The target was a tetratricopeptide repeat protein, or possibly one domain of it. Its binding site spanned helices and loops, and included acidic side chains, exposed backbone and a small nonpolar patch.

Target sequence: MPANEREGTLKSLAGEAEQLAEQHSDEADVLVWQGIILASYARERGGLGALGTAGDARDALEKAIEIDPQGLNGSAYVTLGALYDRAPGRPLGFGNSDTAERMFQRALEIRPDGIDVNYYYAAFLKEEGNKQAAREHALRAVNGTARDNRQASDEALRRDAEALHNQL

Starting binder, a nanobody of 119 residues: EVQLVESGGGLVKPGGSLRLSCAASGFTISSVPTAWFRQAPGKEREFVSKIRESGSTRYADSVKGRFTISRDNAKNSLYLQMNSLRAEDTAVYYCARRDNLGFTRTYIWGQGTLVTVSS

Co-folded model of the target and the binder:
């Protein structure tokens, strides 16, 4: 799918997710999905225009884990980790490597063999200069089992983990 | 507008020490992670050390125990103390800051300073 079509699709999904979350503001799983979609939209938009969208994603995810500390079986923590890792730092944005690491560690406690958690943590570790640990987590992602309700996304992340592992 | 200017490189014998400095302008040194990288002739640029916003530090395995990263917020400067230098430490050393504009893991780089470790 071309990048401009992905952005348009994600914008539409983000709007739908925001409406649903307004109707179900105390349902943790709805807030986690809102946060995931908003984070994906922010990533596809890029640039300074994405900062508000990324902040909204963070806020939804942080509210969700207040309601249910499992955060949709760890998915909230994986997404928060990616947001804190990739957002610009202060004063422009909210990015913070210490916070990113804490989020990924919480995700690992919940799903230690998950494809998503291990892939995103491996990418973080590579950027931190922890090449050996990055290789170990990339391999764990490659060998992980795709979730039944997320087969397509997990298989895409497995391919990304294979590429990352080959670079390390 | 954002600038990183490295200094302190030179020729040193194995076992010797050097201290690299990086003067930052156009941003506050503690507001983003900053790092040292190096590139030996014919090799890819490689991570050496990083200091996070909080002040916590990270090191490549090849330099742990020999190199120390630090910063001076009042002087807006980053430092790398290099001890027990080896021939394989010979490289151009770069100061870098995380940029992350566009939510991509990017750095803004200085021009580099050459360190040569030779008998």
């Amino acid at each position: 799918m071309p990048a401009n079509e992905r952005e348009g699709t994600l914008k539409s999904l983000a709007g739908e997710a925001e409406q649903l979350a307004e109707q179900h503001s105390d349902e943790a799983d709805v807030l986690v999905w809102q946060g995931i979609i908003l984070a994906s939209y922010a990533r596809e938009r890029g640039g300074l225009g994405a900062l508000g969208t990324a902040g909204d994603a963070r806020d939804a995810l942080e509210k969700a884990i207040e309601i249910d500390p499992q955060g949709l079986n760890g998915s909230a923590y994986v997404t928060l980790g990616a947001l804190y890792d990739r957002a610009p730092g202060r004063p422009l944005g909210f990015g913070n490597s210490d916070t990113a690491e804490r989020m990924f560690q919480r995700a690992l406690e919940i799903r230690p063999d998950g494809i998503d958690v291990n892939y995103y943590y491996a990418a973080f570790l590579k950027e931190e200069g922890n090449k050996q640990a990055a290789r170990e987590h990339a391999l764990r992602a490659v060998n992980g089992t795709a979730r039944d309700n997320r087969q397509a996304s997990d298989e895409a992340l497995r391919r990304d983990a294979e590429a990352l592992h080959n670079q390390l | 507008e954002v600038q990183l200017v490295e200094s302190g490189g030179g020729l040193v014998k194995p076992g010797g020490s050097l201290r690299l400095s990086c003067a930052a302008s156009g941003f506050t040194i503690s507001s983003v992670p900053t790092a040292w990288f190096r590139q030996a002739p014919g090799k890819e640029r490689e991570f050496v050390s990083k200091i996070r916003e909080s002040g916590s530090t990270r090191y490549a395995d090849s330099v742990k125990g020999r190199f120390t990263i630090s910063r001076d917020n009042a002087k807006n400067s980053l430092y790398l103390q290099m001890n027990s230098l080896r021939a394989e430490d010979t490289a151009v050393y770069y100061c870098a800051r995380r940029d992350n504009l566009g939510f991509t893991r990017t750095y803004i780089w200085g021009q580099g300073t050459l360190v040569t470790v030779s008998s």

All structures and binding effects described here were predicted by computer, and none was measured in a laboratory. Residues are numbered sequentially along each chain, without an antibody numbering scheme, and CDR1 to CDR3 are the nanobody's variable loops. Each variant was made from and compared with the best design so far, called the reference.

## Round 1: Y107K

Binder Tyr107, in CDR3, lay against target Glu127 and hydrogen-bonded to it. The Y107K variant was predicted to bind the target worse and was set aside. It could not be placed reliably on the target, so no contacts explained why lysine fared poorly in this design.

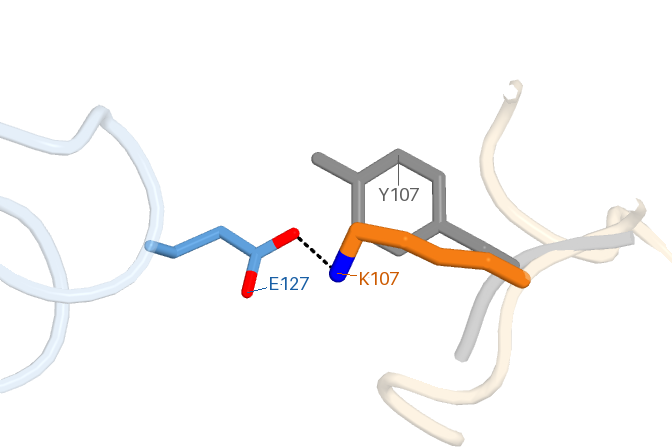
Y107K beside target Glu127, with the old side chain in gray, the new one in orange and the target in blue. Here and below, any dashes link polar atoms that lie close in one sampled model; only those that persist from model to model count as bonds in the text.

## Round 2: S31N

In CDR1, binder Ser31 formed a hydrogen bond to the backbone of target Arg90. With S31N in place, predicted binding was stronger than for the reference, and the change was kept. Asn31 both hydrogen-bonded to Arg90 and rested against it, suggesting that the longer side chain reached this loop more fully.

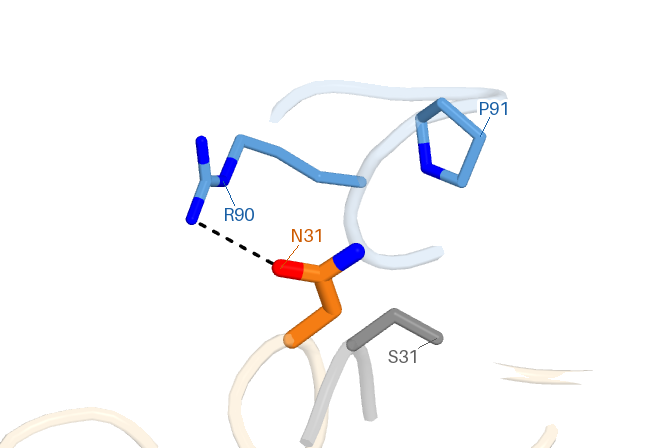
S31N with target Arg90 and Pro91.

## Round 3: N100W and F103W

Two CDR3 residues became tryptophan. Binder Asn100 had hydrogen-bonded to the backbone of target Asp85 and Ala87, while binder Phe103 covered target Ala50, Leu51, Ala54, Arg86, Ala87 and Pro88. In the model, N100W with F103W appeared to leave the binder far worse at binding, and both were dropped. No dependable complex emerged. The large rings may have crowded the site, but their effects could not be separated.

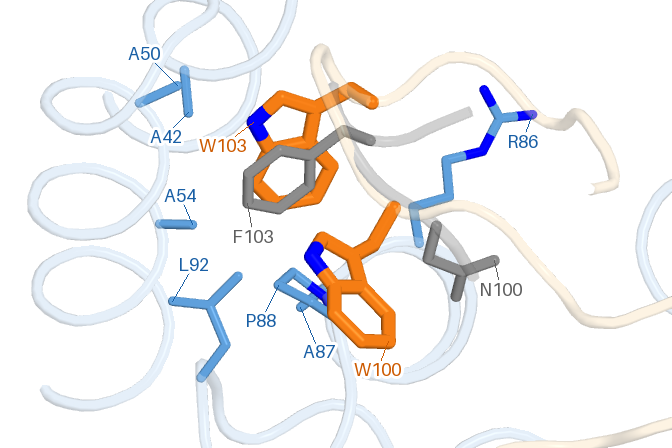
N100W and F103W among target residues including Ala50, Ala54, Arg86 and Pro88.

## Round 4: F103M

Binder Phe103, lying across the target's nonpolar patch and the Arg86 to Pro88 segment, was next changed alone. F103M was expected to raise affinity and entered the reference. Met103 retained the contacts with target Ala50, Leu51, Ala54, Arg86 and Ala87, while Pro88 now met binder Asn100 instead. A flexible hydrophobic chain probably fitted this surface better than a rigid ring.

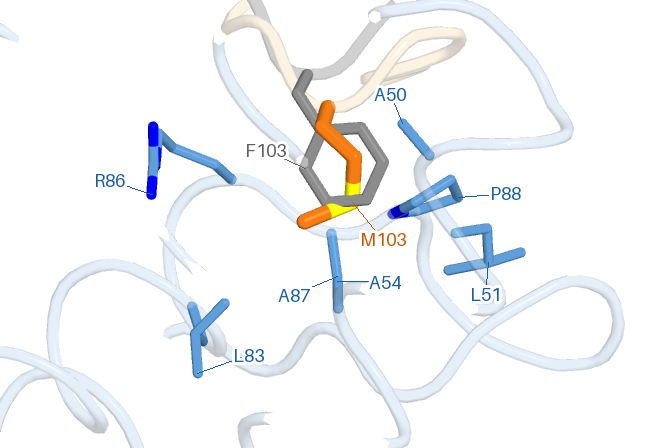
F103M with target residues including Ala50, Leu51, Ala54 and Arg86.

## Round 5: N100S

Binder Asn100 hydrogen-bonded to the backbone of target Asp85 and Ala87 and lay along Arg86 to Pro88. According to the prediction, the N100S variant bound far worse than the reference, so asparagine stayed. The variant's position on the target was uncertain. Serine is also polar, but it was probably too short to reproduce the amide's hydrogen bonds.

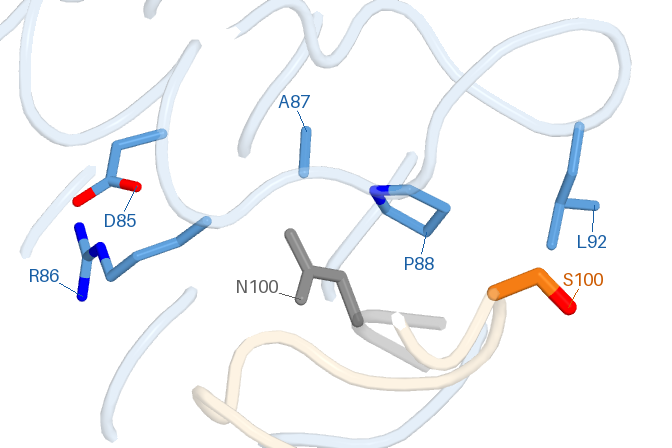
N100S overlaid on the reference pose, with target Asp85 to Pro88 and Leu92.

## Round 6: T104Q

Binder Thr104, in CDR3, only grazed target Arg86. The computed effect of T104Q was a probable wash, and the reference stood. Gln104 brushed target Arg43 and Arg86, so neither side chain seemed engaged enough to matter much.

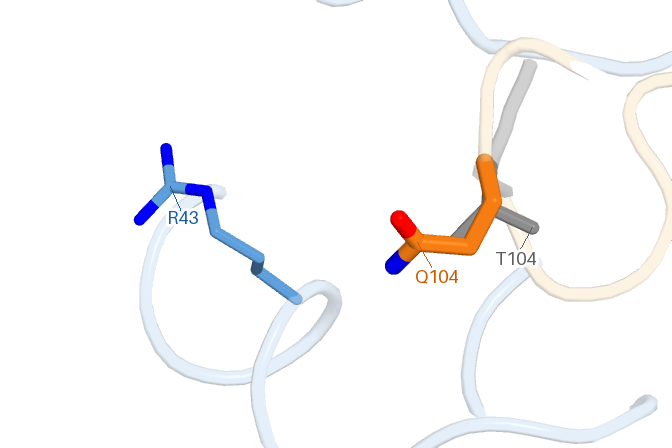
T104Q with target Arg43.

## Round 7: R52N

In CDR2, binder Arg52 touched target Ser97 and formed salt bridges with Asp98, Glu101 and Glu128. The R52N variant bound worse in the prediction and was not kept. Asn52 contacted only target Asp98, through packing and a hydrogen bond. Binder Arg98 and Arg105 gained salt bridges to target Glu128, but these apparently did not replace a long, positive side chain amid the acidic groups.

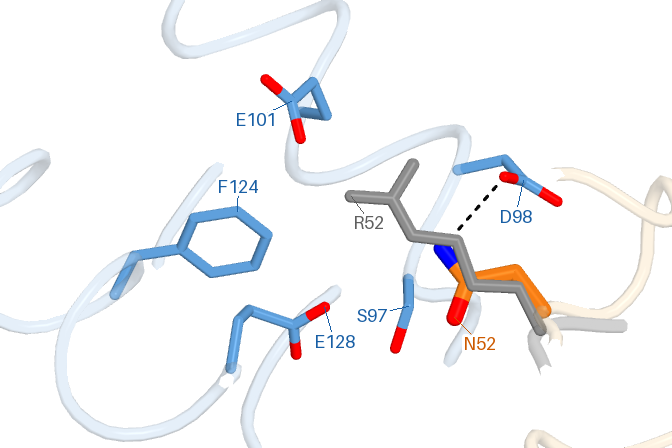
R52N with target Ser97, Asp98, Glu101, Phe124 and Glu128.

## Round 8: E53Y and S54R

Binder Glu53, in CDR2, touched target Asn96 and hydrogen-bonded to the Ser97 backbone, close to the like charge of target Asp98. Binder Ser54 hydrogen-bonded to that aspartate. With E53Y and S54R in place, modelled binding was far weaker than for the reference, and the pair was discarded. No trustworthy arrangement was found. Although the shift in charge suited an acidic surface, the added bulk may have disrupted a closely fitted turn.

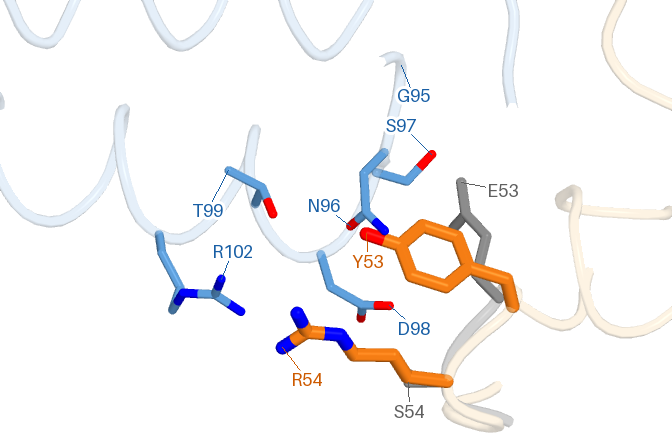
E53Y and S54R overlaid on the reference pose, with target Gly95 to Thr99 and Arg102.

## Round 9: K50N and R105L

Binder Lys50, in CDR2, formed a salt bridge with target Glu128. Binder Arg105, in CDR3, paired with target Asp85 and touched Ala123 and Glu127. In the model, K50N with R105L appeared to leave the binder far worse at binding, and neither was retained. Asn50 scarcely reached Glu128, Leu105 touched only Glu127, and binder Arg52 lost its salt bridge to target Asp98. Lost charge pairing was the likely cause, though each change's share was unknown.

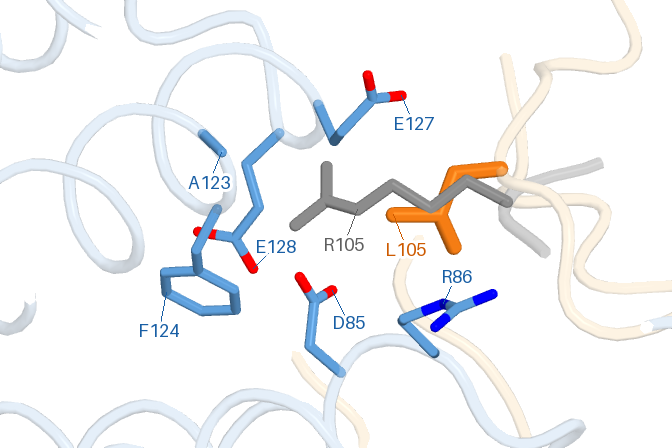
R105L with target residues including Asp85, Ala123 and Glu127.

## Round 10: R58L and R98K

Binder Arg58, in CDR2, formed a salt bridge with target Glu101, while binder Arg98, in CDR3, engaged both the charge and the backbone of target Asp85. Together, R58L and R98K were expected to raise affinity, and both were carried forward. Leu58 rested on target Glu128, and Lys98 preserved the Asp85 interactions while adding a hydrogen bond to target Ser97. These gains may have outweighed the lost salt bridge and binder Asn100's lost contacts with target Ala87 and Pro88. Neither change could be credited alone.

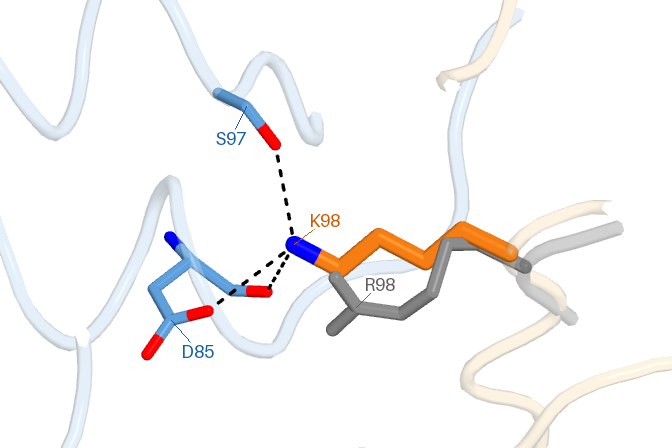
R98K with target Asp85 and Ser97.

## Round 11: N100W and M103A

Binder Asn100 now hydrogen-bonded to the backbone of target Asp85 and Arg86, and binder Met103 covered the nonpolar patch. According to the prediction, the variant with N100W and M103A bound far worse than the reference, which was retained. The complex could not be modelled with confidence. Tryptophan at binder position 100 was a suspect shared with round 3, but alanine may also have left the patch uncovered.

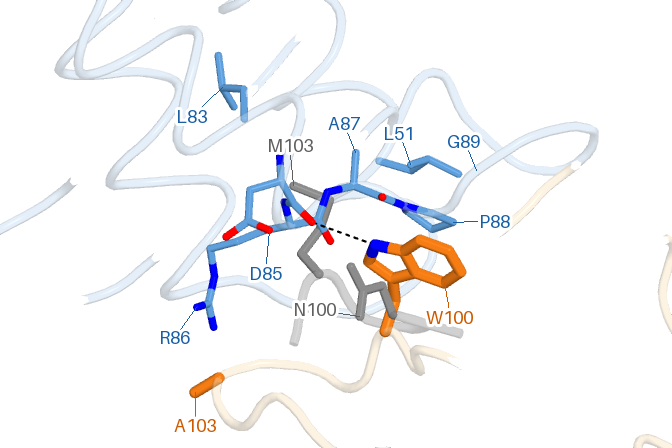
N100W and M103A with target Leu51, Leu83 and Asp85 to Gly89.

## Round 12: S54G

Binder Ser54 hydrogen-bonded to target Asp98 through both its backbone and its hydroxyl. S54G was computed to be a probable impairment, and serine stayed. Gly54 preserved only the backbone interaction. The missing hydroxyl was the simplest explanation, although glycine may also have loosened the loop.

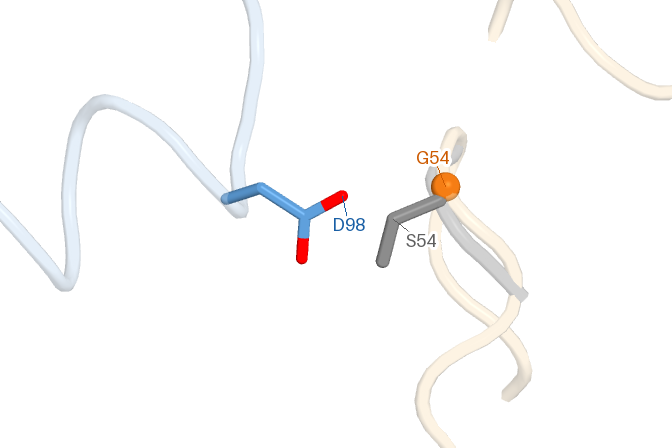
S54G with target Asp98.

## Round 13: Y107K

Binder Tyr107, still hydrogen-bonded to target Glu127, was again replaced by lysine. The Y107K variant was predicted to bind better and became the reference. Lys107 formed a salt bridge with Glu127, a plausible source of the gain. Binder Lys98 also shifted, giving up its salt bridge to target Asp85 and its bond to Ser97 while adding hydrogen bonds to the backbone of target Tyr84 and Ala87.

The same change had ranked worse in round 1, before S31N, F103M, R58L and R98K were present. Its value thus appeared to depend on the surrounding sequence, though no variant showed which difference mattered.

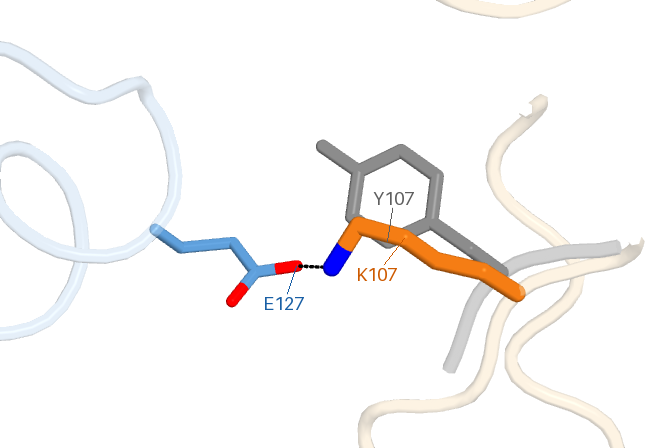
Y107K with target Glu127.

## Round 14: L58Y

Binder Leu58 lay against target Glu128. With L58Y in place, predicted binding was about the same as for the reference, and leucine remained. Tyr58 made only glancing contact with Glu128, which suggested that close packing here contributed little.

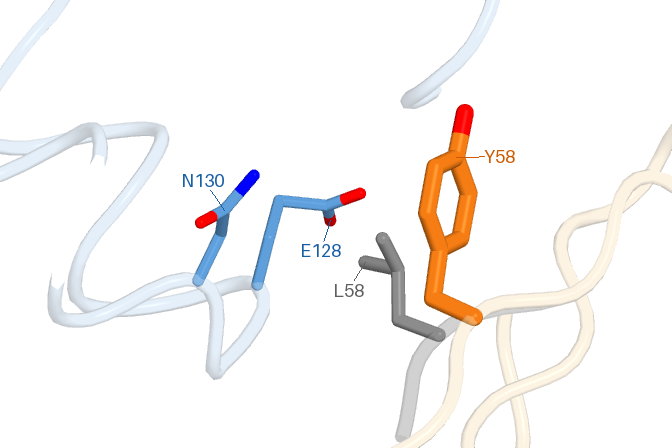
L58Y with target Glu128 and Asn130.

## Round 15: K98Y

Binder Lys98 hydrogen-bonded to the backbone of target Tyr84, Asp85 and Ala87. In the model, K98Y appeared to leave the binder far worse at binding, and it was rejected. Tyr98 lay instead against target Glu127 and Glu128, bonding to the latter's backbone. New hydrogen bonds arose elsewhere, but they apparently could not replace a positive group donating to clustered backbone carbonyls.

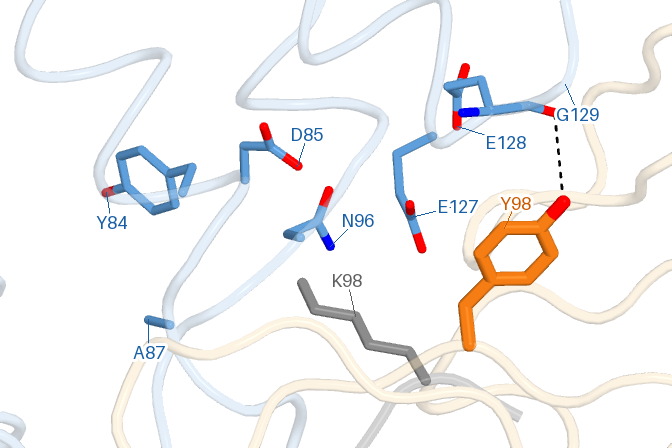
K98Y with target residues including Tyr84, Asp85, Ala87, Glu127 and Glu128.

## Round 16: R52L

Binder Arg52 ran along target Ser97 and Asp98 and formed salt bridges with Glu101 and Glu128. R52L was expected to lower affinity greatly, so arginine stayed. The model gave no reliable placement from which to read contacts. As with asparagine in round 7, loss of the positive charge probably mattered, and leucine could not offer even a side-chain hydrogen bond.

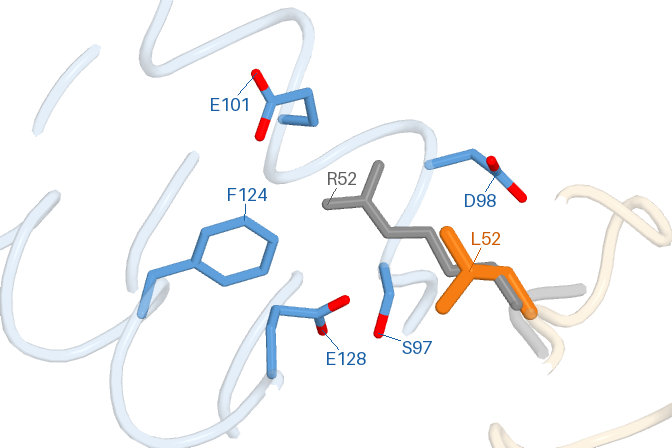
R52L with target Ser97, Asp98, Glu101, Phe124 and Glu128.

## Round 17: L58F

Binder Leu58, resting on target Glu128, was changed to phenylalanine. According to the prediction, the L58F variant bound about as well as the reference, which was left unchanged. Like tyrosine, Phe58 only skimmed Glu128, consistent with a tolerant position at the edge of the interface.

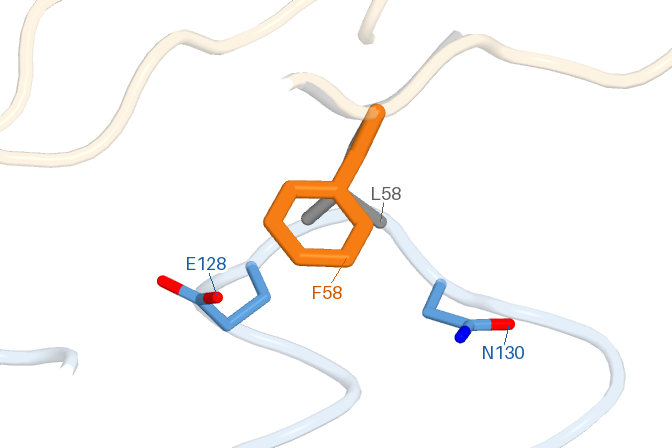
L58F with target Glu128 and Asn130.

## Round 18: K98H

Histidine replaced binder Lys98, the partner of the target backbone at Tyr84, Asp85 and Ala87. K98H was computed to be a probable impairment, and a large one, so lysine was retained. His98 lost those hydrogen bonds and hardly reached target Ser97. Shorter and mostly uncharged at neutral pH, it probably could not engage the backbone as lysine and arginine had.

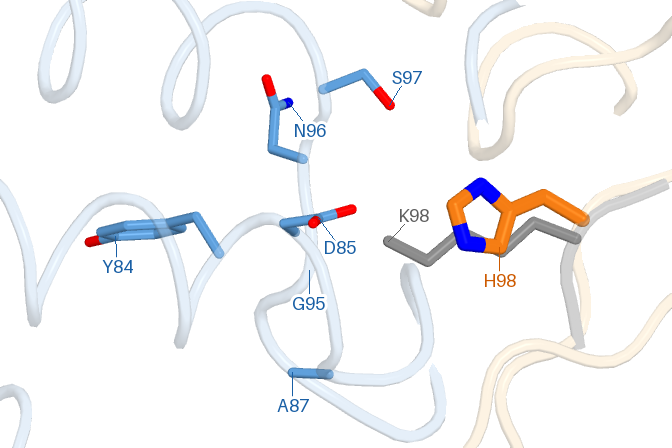
K98H with target Tyr84, Asp85, Ala87 and Gly95 to Ser97.

## What the predictions favored

The best design was the reference from round 13, carrying S31N, R58L, R98K, F103M and Y107K. It was predicted to bind far better than the start, and its interface was modelled with confidence.

Final sequence: EVQLVESGGGLVKPGGSLRLSCAASGFTISNVPTAWFRQAPGKEREFVSKIRESGSTLYADSVKGRFTISRDNAKNSLYLQMNSLRAEDTAVYYCARKDNLGMTRTKIWGQGTLVTVSS

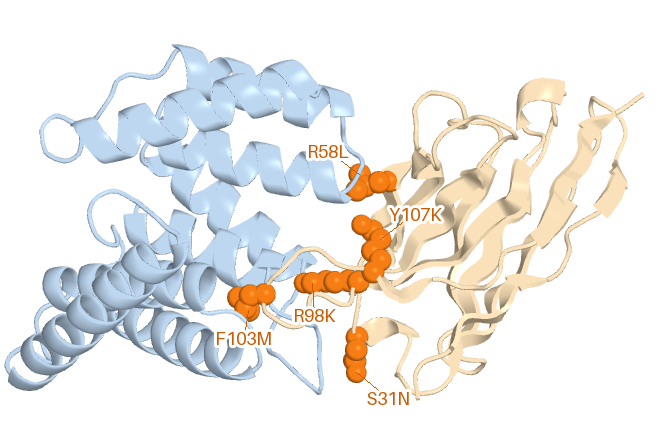
The whole final complex, with the target in pale blue, the binder in pale orange and side chains that differ from the start as orange spheres.

The predictions favored long, positive side chains facing the target's acidic residues. Binder Arg52 paired with target Glu101 and Glu128, while binder Lys50 and Arg105, tested only together, paired with target Glu128 and Asp85, respectively. Binder Lys107 suited target Glu127, but only in the later sequence background.

The target backbone from Tyr84 to Ala87 was best served by hydrogen-bond donors of suitable reach, namely binder Lys98 and Asn100. Beside it, the target's Ala50, Leu51 and Ala54 patch favored flexible, hydrophobic methionine at binder position 103. Small polar residues completed the interface, with binder Ser54 on target Asp98 and binder Asn31 on target Arg90. Binder positions 58 and 104 appeared more tolerant.

The changes to avoid in the binder, on these predictions, were neutral replacements for Arg52, rings in place of Lys98, and shortening of Asn100 or Ser54. Paired changes also argued against removing the charges at positions 50 and 105 together, and against bulky residues at position 100 or at positions 53 and 54, although they did not isolate the residue responsible.